# Fitting an antibody Fv to a putative sterol carrier protein

A surface rich in charged groups is awkward to bind. Each group that becomes buried gives up its water, so the binder must offer polar partners in return while still covering the few greasy patches. That is the problem on this putative sterol carrier protein from Sphingomonadales, where the site spans helices, strands and loops.

Target sequence, possibly a single domain: MNLAGGQSGTDSITMGKIMASATQPTTPAELMRELDTALRNDPSRSEGITSVFAFDVAGDAGGKWWIEAKDGTGAAQEGQHPNPDVVIYVDDEILVRLGTHDLDGGEAYVSGLITLEGDNSKAMLLAQIFGD

Starting Fv: VH: EVKLQESGGGLVQPGGSLKLSCATSGFTFSSYYMYWVRQTPEKRLEWVAYINNDGSVKYYPDTVKGRFTISRDNAKNTLYLQMSRLKSEDTAMYYCARRIGVRGADYWGQGTTVTVSS VL: DIVLTQSPSSLSASLGDTITITCHASQNIDKYLSWYQQKPGNIPKLLIYKASTLHTGVPSRFSGSGSGTGFTLTISSLQPEDIATYYCQQGYRRPSTFGGGTKLEIK

In silico complex, binder last:
Amino acid sequence: MNLAGGQSGTDSITMGKIMASATQPTTPAELMRELDTALRNDPSRSEGITSVFAFDVAGDAGGKWWIEAKDGTGAAQEGQHPNPDVVIYVDDEILVRLGTHDLDGGEAYVSGLITLEGDNSKAMLLAQIFGD
Amino acid sequence: EVKLQESGGGLVQPGGSLKLSCATSGFTFSSYYMYWVRQTPEKRLEWVAYINNDGSVKYYPDTVKGRFTISRDNAKNTLYLQMSRLKSEDTAMYYCARRIGVRGADYWGQGTTVTVSS
Amino acid sequence: DIVLTQSPSSLSASLGDTITITCHASQNIDKYLSWYQQKPGNIPKLLIYKASTLHTGVPSRFSGSGSGTGFTLTISSLQPEDIATYYCQQGYRRPSTFGGGTKLEIK
């Protein structure tokens, strides 16, 4: 939905919540573009993680994306990856809520809002990647 | 044990209104997305309402949009369906159901019957 | 709306048979198809989701296959308790829709 025209500061999560609601992604595509930038610029998101996470996203804003973490760097790109470690099945609005921290990933898994195929133990690493 | 219990069905005249309830237990209701699904006398199944976990997103097919309203009270673990301007084609068994995965339903209540007849 | 067409609308089979039920989607729905069983007088029960994943507690004689627009539910070694109507359902696009059902009777 809405791209509000504000830009938040880097150190003010509480203040940034007001401004970030104006700049938060509203689609999977926006979310993944922001994550791609974050993975390049923030090594802590992929520290200790070497894995490929594929997202199969249903809904009107759906599609396919992958995240590759390379222990201190990574990428998030549209398309299918040839060798994912885990595939996450999710709809568009839920993926956005996970990425904006409006929905806890562990709770979403337990409540069945996401389902997994492949190495399910890798899915726990997504919390670090998303900056939780 | 997951339990879903619908209530509030009955006989109503065309143009009337009815509010259905679905009491839930055995799971953290506020974490789950929920549905109302109806089954016609011809045994056809139709999703009629959808609500996310905090109630901020609701969806209806065109057949009921503007006439039906889904809501939830997470403090009472209860799902609701307010039905207005009822038509004979709304006659059905109404189930509440719990979402699993991408829009599947793993638990269904026993249903409550709505009959719209003059 | 995505239309799901089930085939056949009804069938009759003998105990021990293997039968198949098909579901055709009017548009590509990837793997986002579920199958439900509704025994006479009972509520619908999830059998399979993501086209081929058995839900907890479902006997292995049930299996699902397919992707895109063509999907199949297979029931092997038919048992008396398999008398039911079977429905497919897509969750790929809103609104979610159901097939018209397949009524299975055992001779």
């Amino acid at each position: 939905m809405n791209l509000a025209g504000g830009q938040s500061g880097t150190d003010s999560i509480t203040m940034g919540k007001i401004m970030a609601s104006a700049t938060q992604p509203t689609t999977p595509a926006e979310l993944m573009r922001e994550l791609d930038t974050a993975l390049r610029n923030d090594p802590s998101r992929s520290e200790g993680i070497t894995s490929v996470f594929a997202f199969d996203v249903a809904g009107d804003a759906g599609g396919k994306w992958w995240i590759e973490a390379k222990d201190g760097t990574g990428a998030a790109q549209e398309g299918q990856h040839p060798n994912p470690d885990v595939v996450i099945y999710v709809d568009d609005e839920i993926l956005v809520r996970l990425g904006t921290h409006d929905l806890d990933g562990g709770e979403a898994y337990v409540s069945g809002l996401i389902t997994l195929e492949g190495d399910n133990s890798k899915a726990m690493l997504l919390a670090q990647i998303f900056g939780d | 044990e997951v339990k879903l219990q619908e209530s509030g069905g009955g006989l109503v005249q065309p143009g009337g209104s009815l509010k259905l309830s679905c009491a839930t237990s055995g799971f953290t209701f506020s974490s789950y997305y929920m549905y109302w699904v109806r089954q016609t006398p011809e045994k056809r199944l139709e999703w009629v309402a959808y609500i996310n976990n905090d109630g901020s997103v609701k969806y209806y097919p065109d057949t009921v949009k503007g006439r039906f309203t889904i809501s939830r009270d997470n403090a009472k673990n209860t799902l609701y369906l307010q039905m207005s301007r009822l038509k004979s084609e709304d006659t059905a068994m109404y189930y509440c159901a719990r979402r699993i995965g991408v829009r599947g339903a793993d638990y269904w209540g026993q249903g409550t019957t709505v009959t719209v007849s003059s | 709306d995505i239309v799901l067409t089930q085939s056949p609308s009804s069938l009759s089979a003998s105990l021990g048979d293997t039968i198949t039920i098909t579901c055709h989607a009017s548009q590509n729905i990837d793997k986002y198809l579920s199958w439900y069983q509704q025994k006479p007088g009972n509520i619908p029960k999830l059998l399979i989701y993501k086209a081929s994943t058995l839900h907890t507690g479902v006997p292995s004689r049930f299996s699902g296959s397919g992707s895109g627009t063509g999907f199949t539910l297979t029931i092997s070694s038919l048992q008396p308790e398999d008398i039911a109507t079977y429905y497919c359902q897509q969750g790929y696009r809103r609104p979610s829709t159901f097939g018209g059902g397949t009524k299975l009777e055992i001779k």

All structures and binding effects described here are computed predictions, with no measurement behind them. Numbering is sequential along each chain, not by an antibody scheme. Binder residues are marked VH or VL, and unmarked residues belong to the target. Each step is compared with the parent sequence, meaning the best design up to that point.

## The helices around R97 and S111

The first step is VH Y33I. The tyrosine lies against I94 and L113 and hydrogen-bonds to R97. The variant probably binds far less strongly, and the swap is dropped. No reliable pose emerges, so its contacts are unknown. Isoleucine is greasy but shorter and has no hydroxyl, so it plausibly cannot serve both the hydrophobic patch and the arginine.

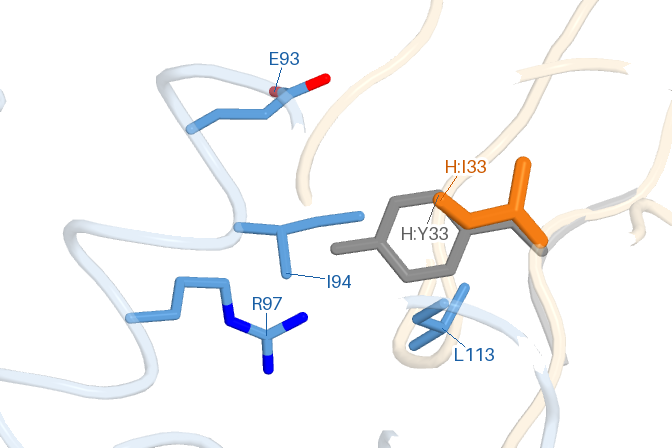
VH Y33I, laid onto the parent's pose near I94, R97 and L113, with the old side chain gray, the new one orange and target residues blue. The close-ups each come from a single predicted structure, whose polar contacts are dashed; a bond that most other predictions lack is treated as absent in the text.

The next step combines VH N52Y, VH K58T and VL R94K. The asparagine only grazes R97, the lysine has no lasting target contact, and the arginine forms a salt bridge with E93. In the model, these swaps seem favorable to binding, and all three enter the parent sequence. VH Y52 hydrogen-bonds to E93 and rests against R97, VH T58 stays out of contact, and VL K94 keeps the salt bridge. The tyrosine's reach is a likely explanation, although its contribution is not isolated.

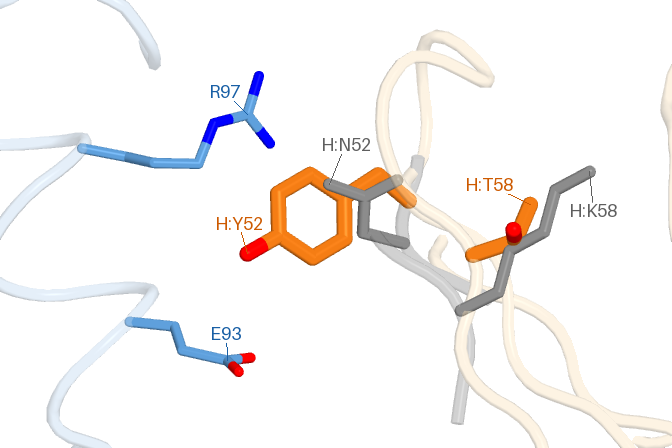
VH N52Y and VH K58T, shown with E93 and R97.

VH S31F then comes with VH I100G. The serine touches and hydrogen-bonds to E107 while its backbone bonds to S111; the isoleucine brushes G112. The variant's predicted bond with the target is stronger than the parent's, so both swaps are kept. VH F31 lies against E107 and V110 and retains the backbone bond, while VH G100 skims S111 and G112. The ring may cover more surface, the glycine may relax the loop, or both.

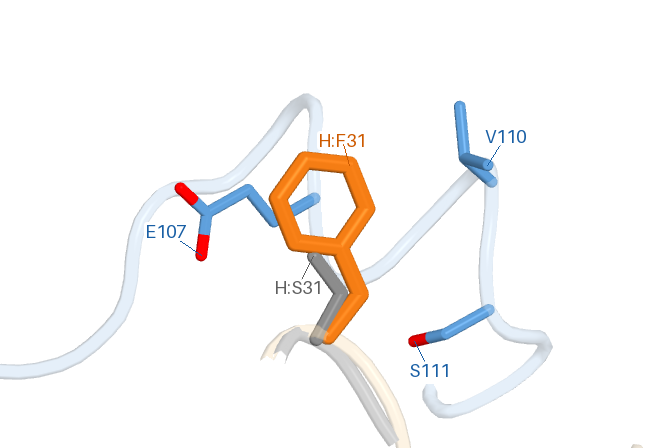
VH S31F beside E107, V110 and S111.

## CDR-H3 at D91

VH R103Y replaces an arginine that leans on D91 and forms a salt bridge with it. Should this swap be made, recognition is expected to continue about unaltered, so the parent stands. The tyrosine touches and hydrogen-bonds to D91, and VH V102 gains contact with Y89. A positive charge appears unnecessary here, perhaps because VH R99 already pairs with D91.

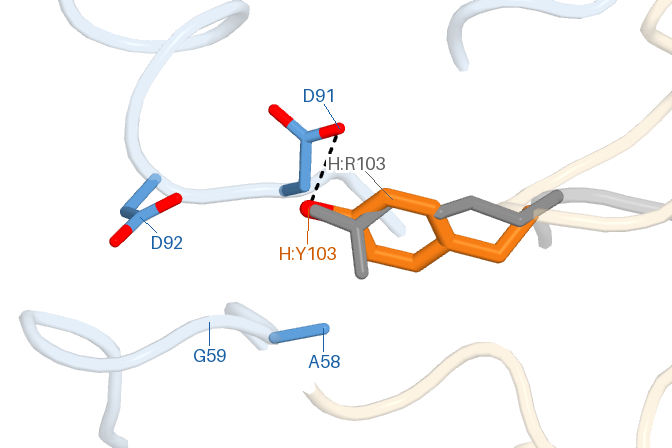
VH R103Y with A58, G59, D91 and D92.

VH R103G takes the same arginine, with its D91 salt bridge, down to bare backbone. It makes predicted binding stronger and is carried forward. The glycine has no steady target contact, but VL D30 now touches D56, and VL Y32 trades its bond to the D56 side chain for one to the V90 backbone. Removing bulk, which tyrosine did not do, may let VL settle against the strands. A salt bridge does not always repay the space it takes.

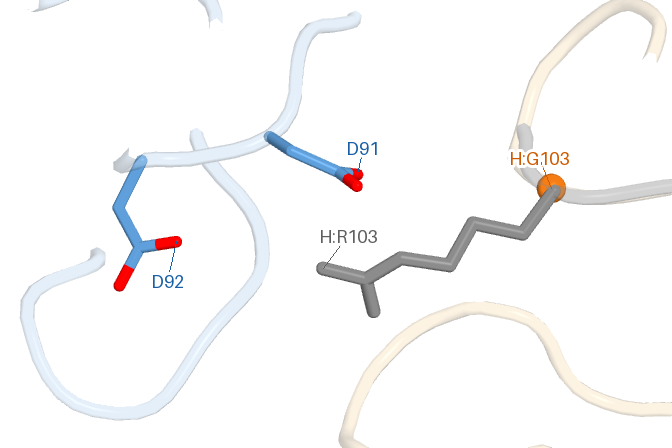
VH R103G near D91 and D92.

## The VH loops along the helices

VH Y32H alters a ring that rests on S111. This variant probably binds about as strongly as the parent sequence, which stays unchanged. Histidine rests on S111 too, suggesting that a smaller ring is enough for this contact.

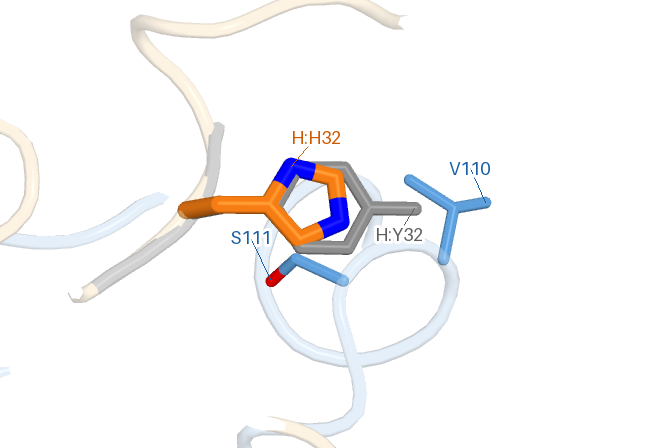
VH Y32H next to V110 and S111.

Next come VH F31Y and VH G100I. In the current parent, the phenylalanine touches E107 and bonds through its backbone to S111, while the glycine grazes S111 and G112. The pair seems unfavorable to modelled binding and is not kept. VH Y31 makes much the same contacts, plus V110, and VH I100 barely reaches G112. CDR-H3 gains contacts with G112 and V90, but VL loses its backbone bonds to V90 and L116. The restored isoleucine may reposition the loop at VL's expense, though the added hydroxyl could also matter.

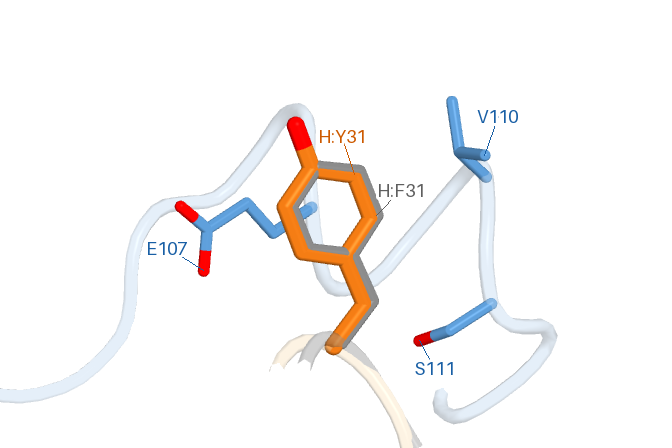
VH F31Y with E107, V110 and S111.

VH Y59W is paired with VH G101W. The tyrosine touches and hydrogen-bonds to E93; the glycine sits lightly by G112 and T115. The variant's computed bond with the target is far weaker, and both swaps are discarded. VH W59 has no steady contact, VH W101 presses on T115, and the pose shifts, separating VH F31 from S111 and VL Y32 from Y89. A large ring in place of glycine could be wedging the partners out of register.

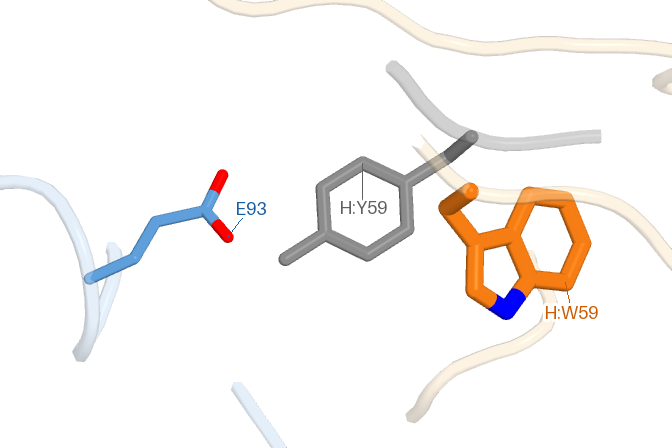
VH Y59W near E93.

## VL on the strands, VH on the helices

This step joins VH N53I, VL Y32I and VL G91F. The asparagine hydrogen-bonds to R97, and the glycine just reaches A58 and D91. The tyrosine covers A58 and Y89 and bonds to the backbones of D56 and V90. Should all three be made, predicted recognition deteriorates sharply, so none is kept. No dependable pose results. Lost polar bonds, a lost ring and new crowding are all possible causes.

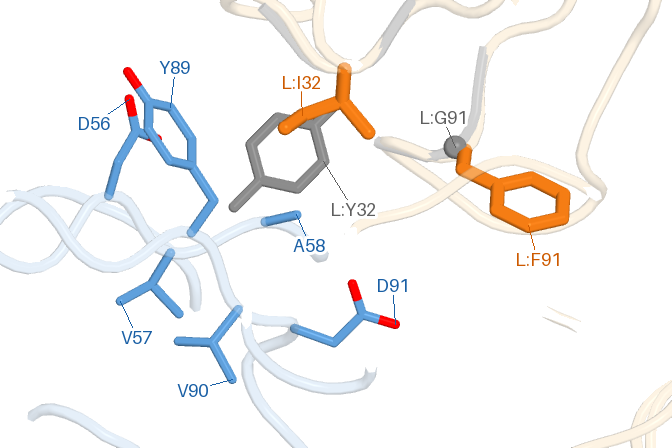
VL Y32I and VL G91F, laid onto the parent's pose by D56, A58, Y89, V90 and D91.

Another trio is VH Y32S, VL K31G and VL Y92K. The VH tyrosine rests on S111, the lysine touches Y89 and pairs with E117, and the VL tyrosine contacts A58 and bonds backbone to backbone with G59. Together the swaps make modelled binding weaker and are set aside. VL K92 keeps the old contacts, adding a salt bridge to D56 and a bond to the V57 backbone. However, VH S32 scarcely reaches S111, VL G31 loses its contacts, and VL K50 releases L116. These losses apparently outweigh the gains.

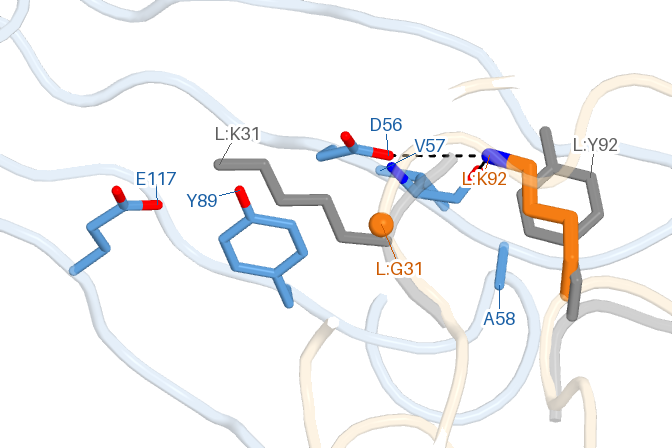
VL Y92K and VL K31G with D56, V57, A58, Y89 and E117.

VH Y52R follows, together with VL R93W. The tyrosine bonds to E93 and lies against R97; the arginine covers G59 and D60 and forms a salt bridge with the latter. The variant probably binds much less strongly and is dropped. It yields no trustworthy pose. Arginine could be repelled by R97, or tryptophan could fit the acidic loop poorly, and this step cannot separate the two.

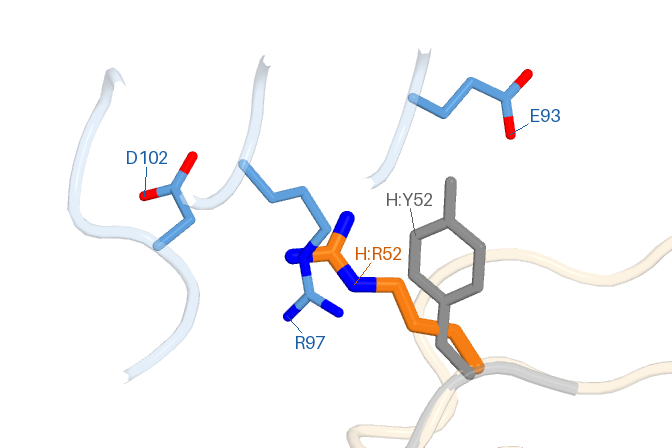
VH Y52R, laid onto the parent's pose with E93, R97 and D102.

## Around T115, D60 and Y89

VH G101Y changes only the glycine that grazes G112 and T115. It seems highly unfavorable to predicted binding, and the parent stands. The ring meets T115, the pose moves, and VL R93 no longer lies against G59 and D60. This echoes the tryptophan result and suggests that the gap cannot take a large ring.

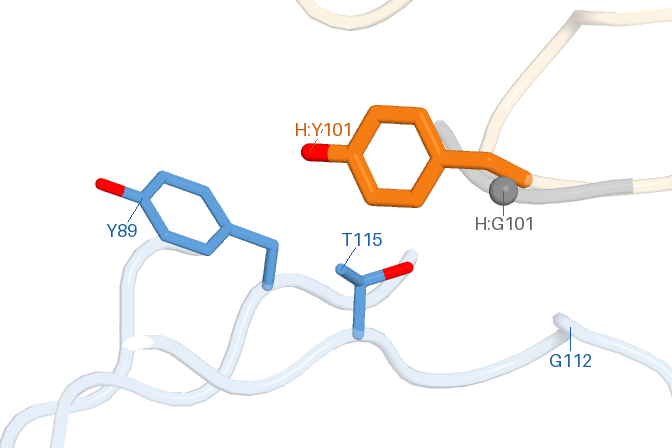
VH G101Y among Y89, G112 and T115.

VH F31H is tried with VL R93N. The phenylalanine contacts E107 and, through its backbone, S111; the arginine covers G59 and pairs with D60. The variant's modelled bond with the target is about as strong as the parent's, and neither swap is adopted. VH H31 preserves both contacts, while VL N93 touches G59 and hydrogen-bonds to D60. A neutral polar partner may therefore suffice for D60.

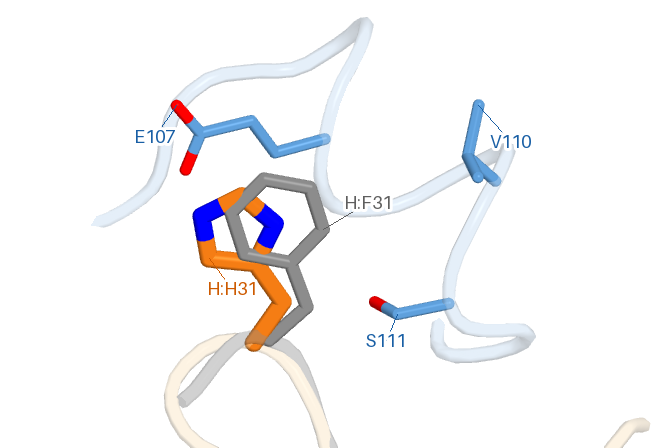
VH F31H beside E107, V110 and S111.

VL Y32F removes the hydroxyl from the ring that covers A58 and Y89 and bonds to the D56 and V90 backbones. Should it be made, recognition is predicted to stay much the same, so the parent is retained. Phenylalanine loses the hydrogen bonds but lies against all four residues. The ring's coverage appears to matter more than its hydroxyl.

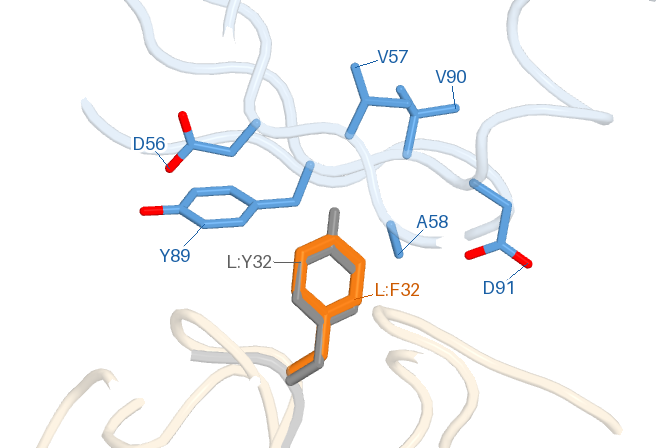
VL Y32F over D56, A58, Y89 and V90.

VH Y52R returns, now with VH G101S. The tyrosine contacts E93 and R97, and the glycine skims G112 and T115. The swaps make computed binding little different and are not adopted. VH R52 pairs with E93 while lying against the like-charged R97, and VH S101 hydrogen-bonds to T115. VH Y33 gains contact with E93 as VH Y59 and VL K94 lose it. Arginine can apparently be accommodated here, which casts suspicion on VL R93W in the earlier pairing without proving it responsible.

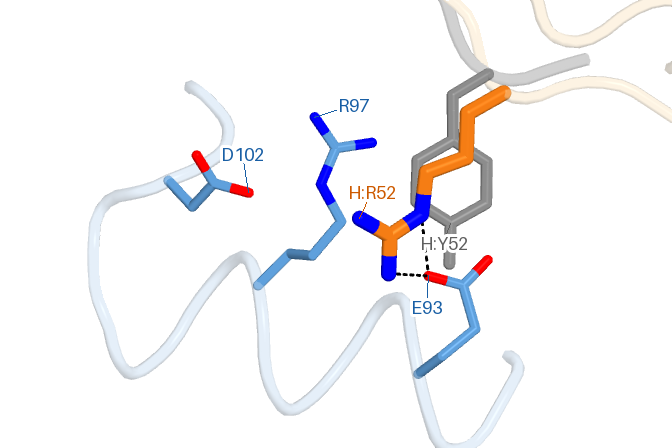
VH Y52R with E93, R97 and D102.

## What the target asks of a binder

The best design carries VH S31F, N52Y, K58T, I100G and R103G, plus VL R94K. It is predicted to bind far better than the start, with a confidently modelled interface.

Its sequence: VH: EVKLQESGGGLVQPGGSLKLSCATSGFTFSFYYMYWVRQTPEKRLEWVAYIYNDGSVTYYPDTVKGRFTISRDNAKNTLYLQMSRLKSEDTAMYYCARRGGVGGADYWGQGTTVTVSS VL: DIVLTQSPSSLSASLGDTITITCHASQNIDKYLSWYQQKPGNIPKLLIYKASTLHTGVPSRFSGSGSGTGFTLTISSLQPEDIATYYCQQGYRKPSTFGGGTKLEIK

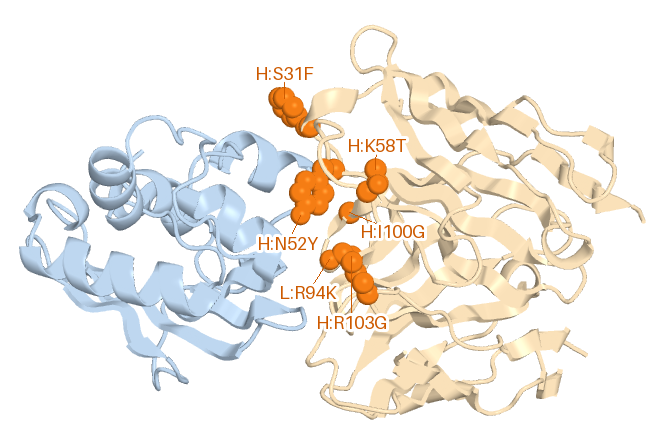
The whole complex, with the target pale blue, the binder pale orange and side chains that differ from the start as orange spheres.

On the helices, the predictions favor tyrosine at VH 33, spanning I94, L113 and R97; isoleucine is a poor substitute. VH Y52, N53 and D54 surround R97, while VH Y52, VH Y59 and VL K94 engage E93. Rings suit VH 31 and 32 over E107 and S111, with some freedom in which ring.

On the strands and adjoining loop, they favor an aromatic at VL 32 over A58 and Y89, and a basic or polar partner for D60 at VL 93. The salt bridges from VH R99 to D91 and VL K31 to E117 persist in the best design, though neither is tested alone.

In CDR-H3, the predictions favor small side chains: glycine at VH 103, probably glycine at VH 100, and glycine or perhaps serine at VH 101. Avoid large rings facing T115, and be wary of any new contact that disturbs VL's seat on the strands.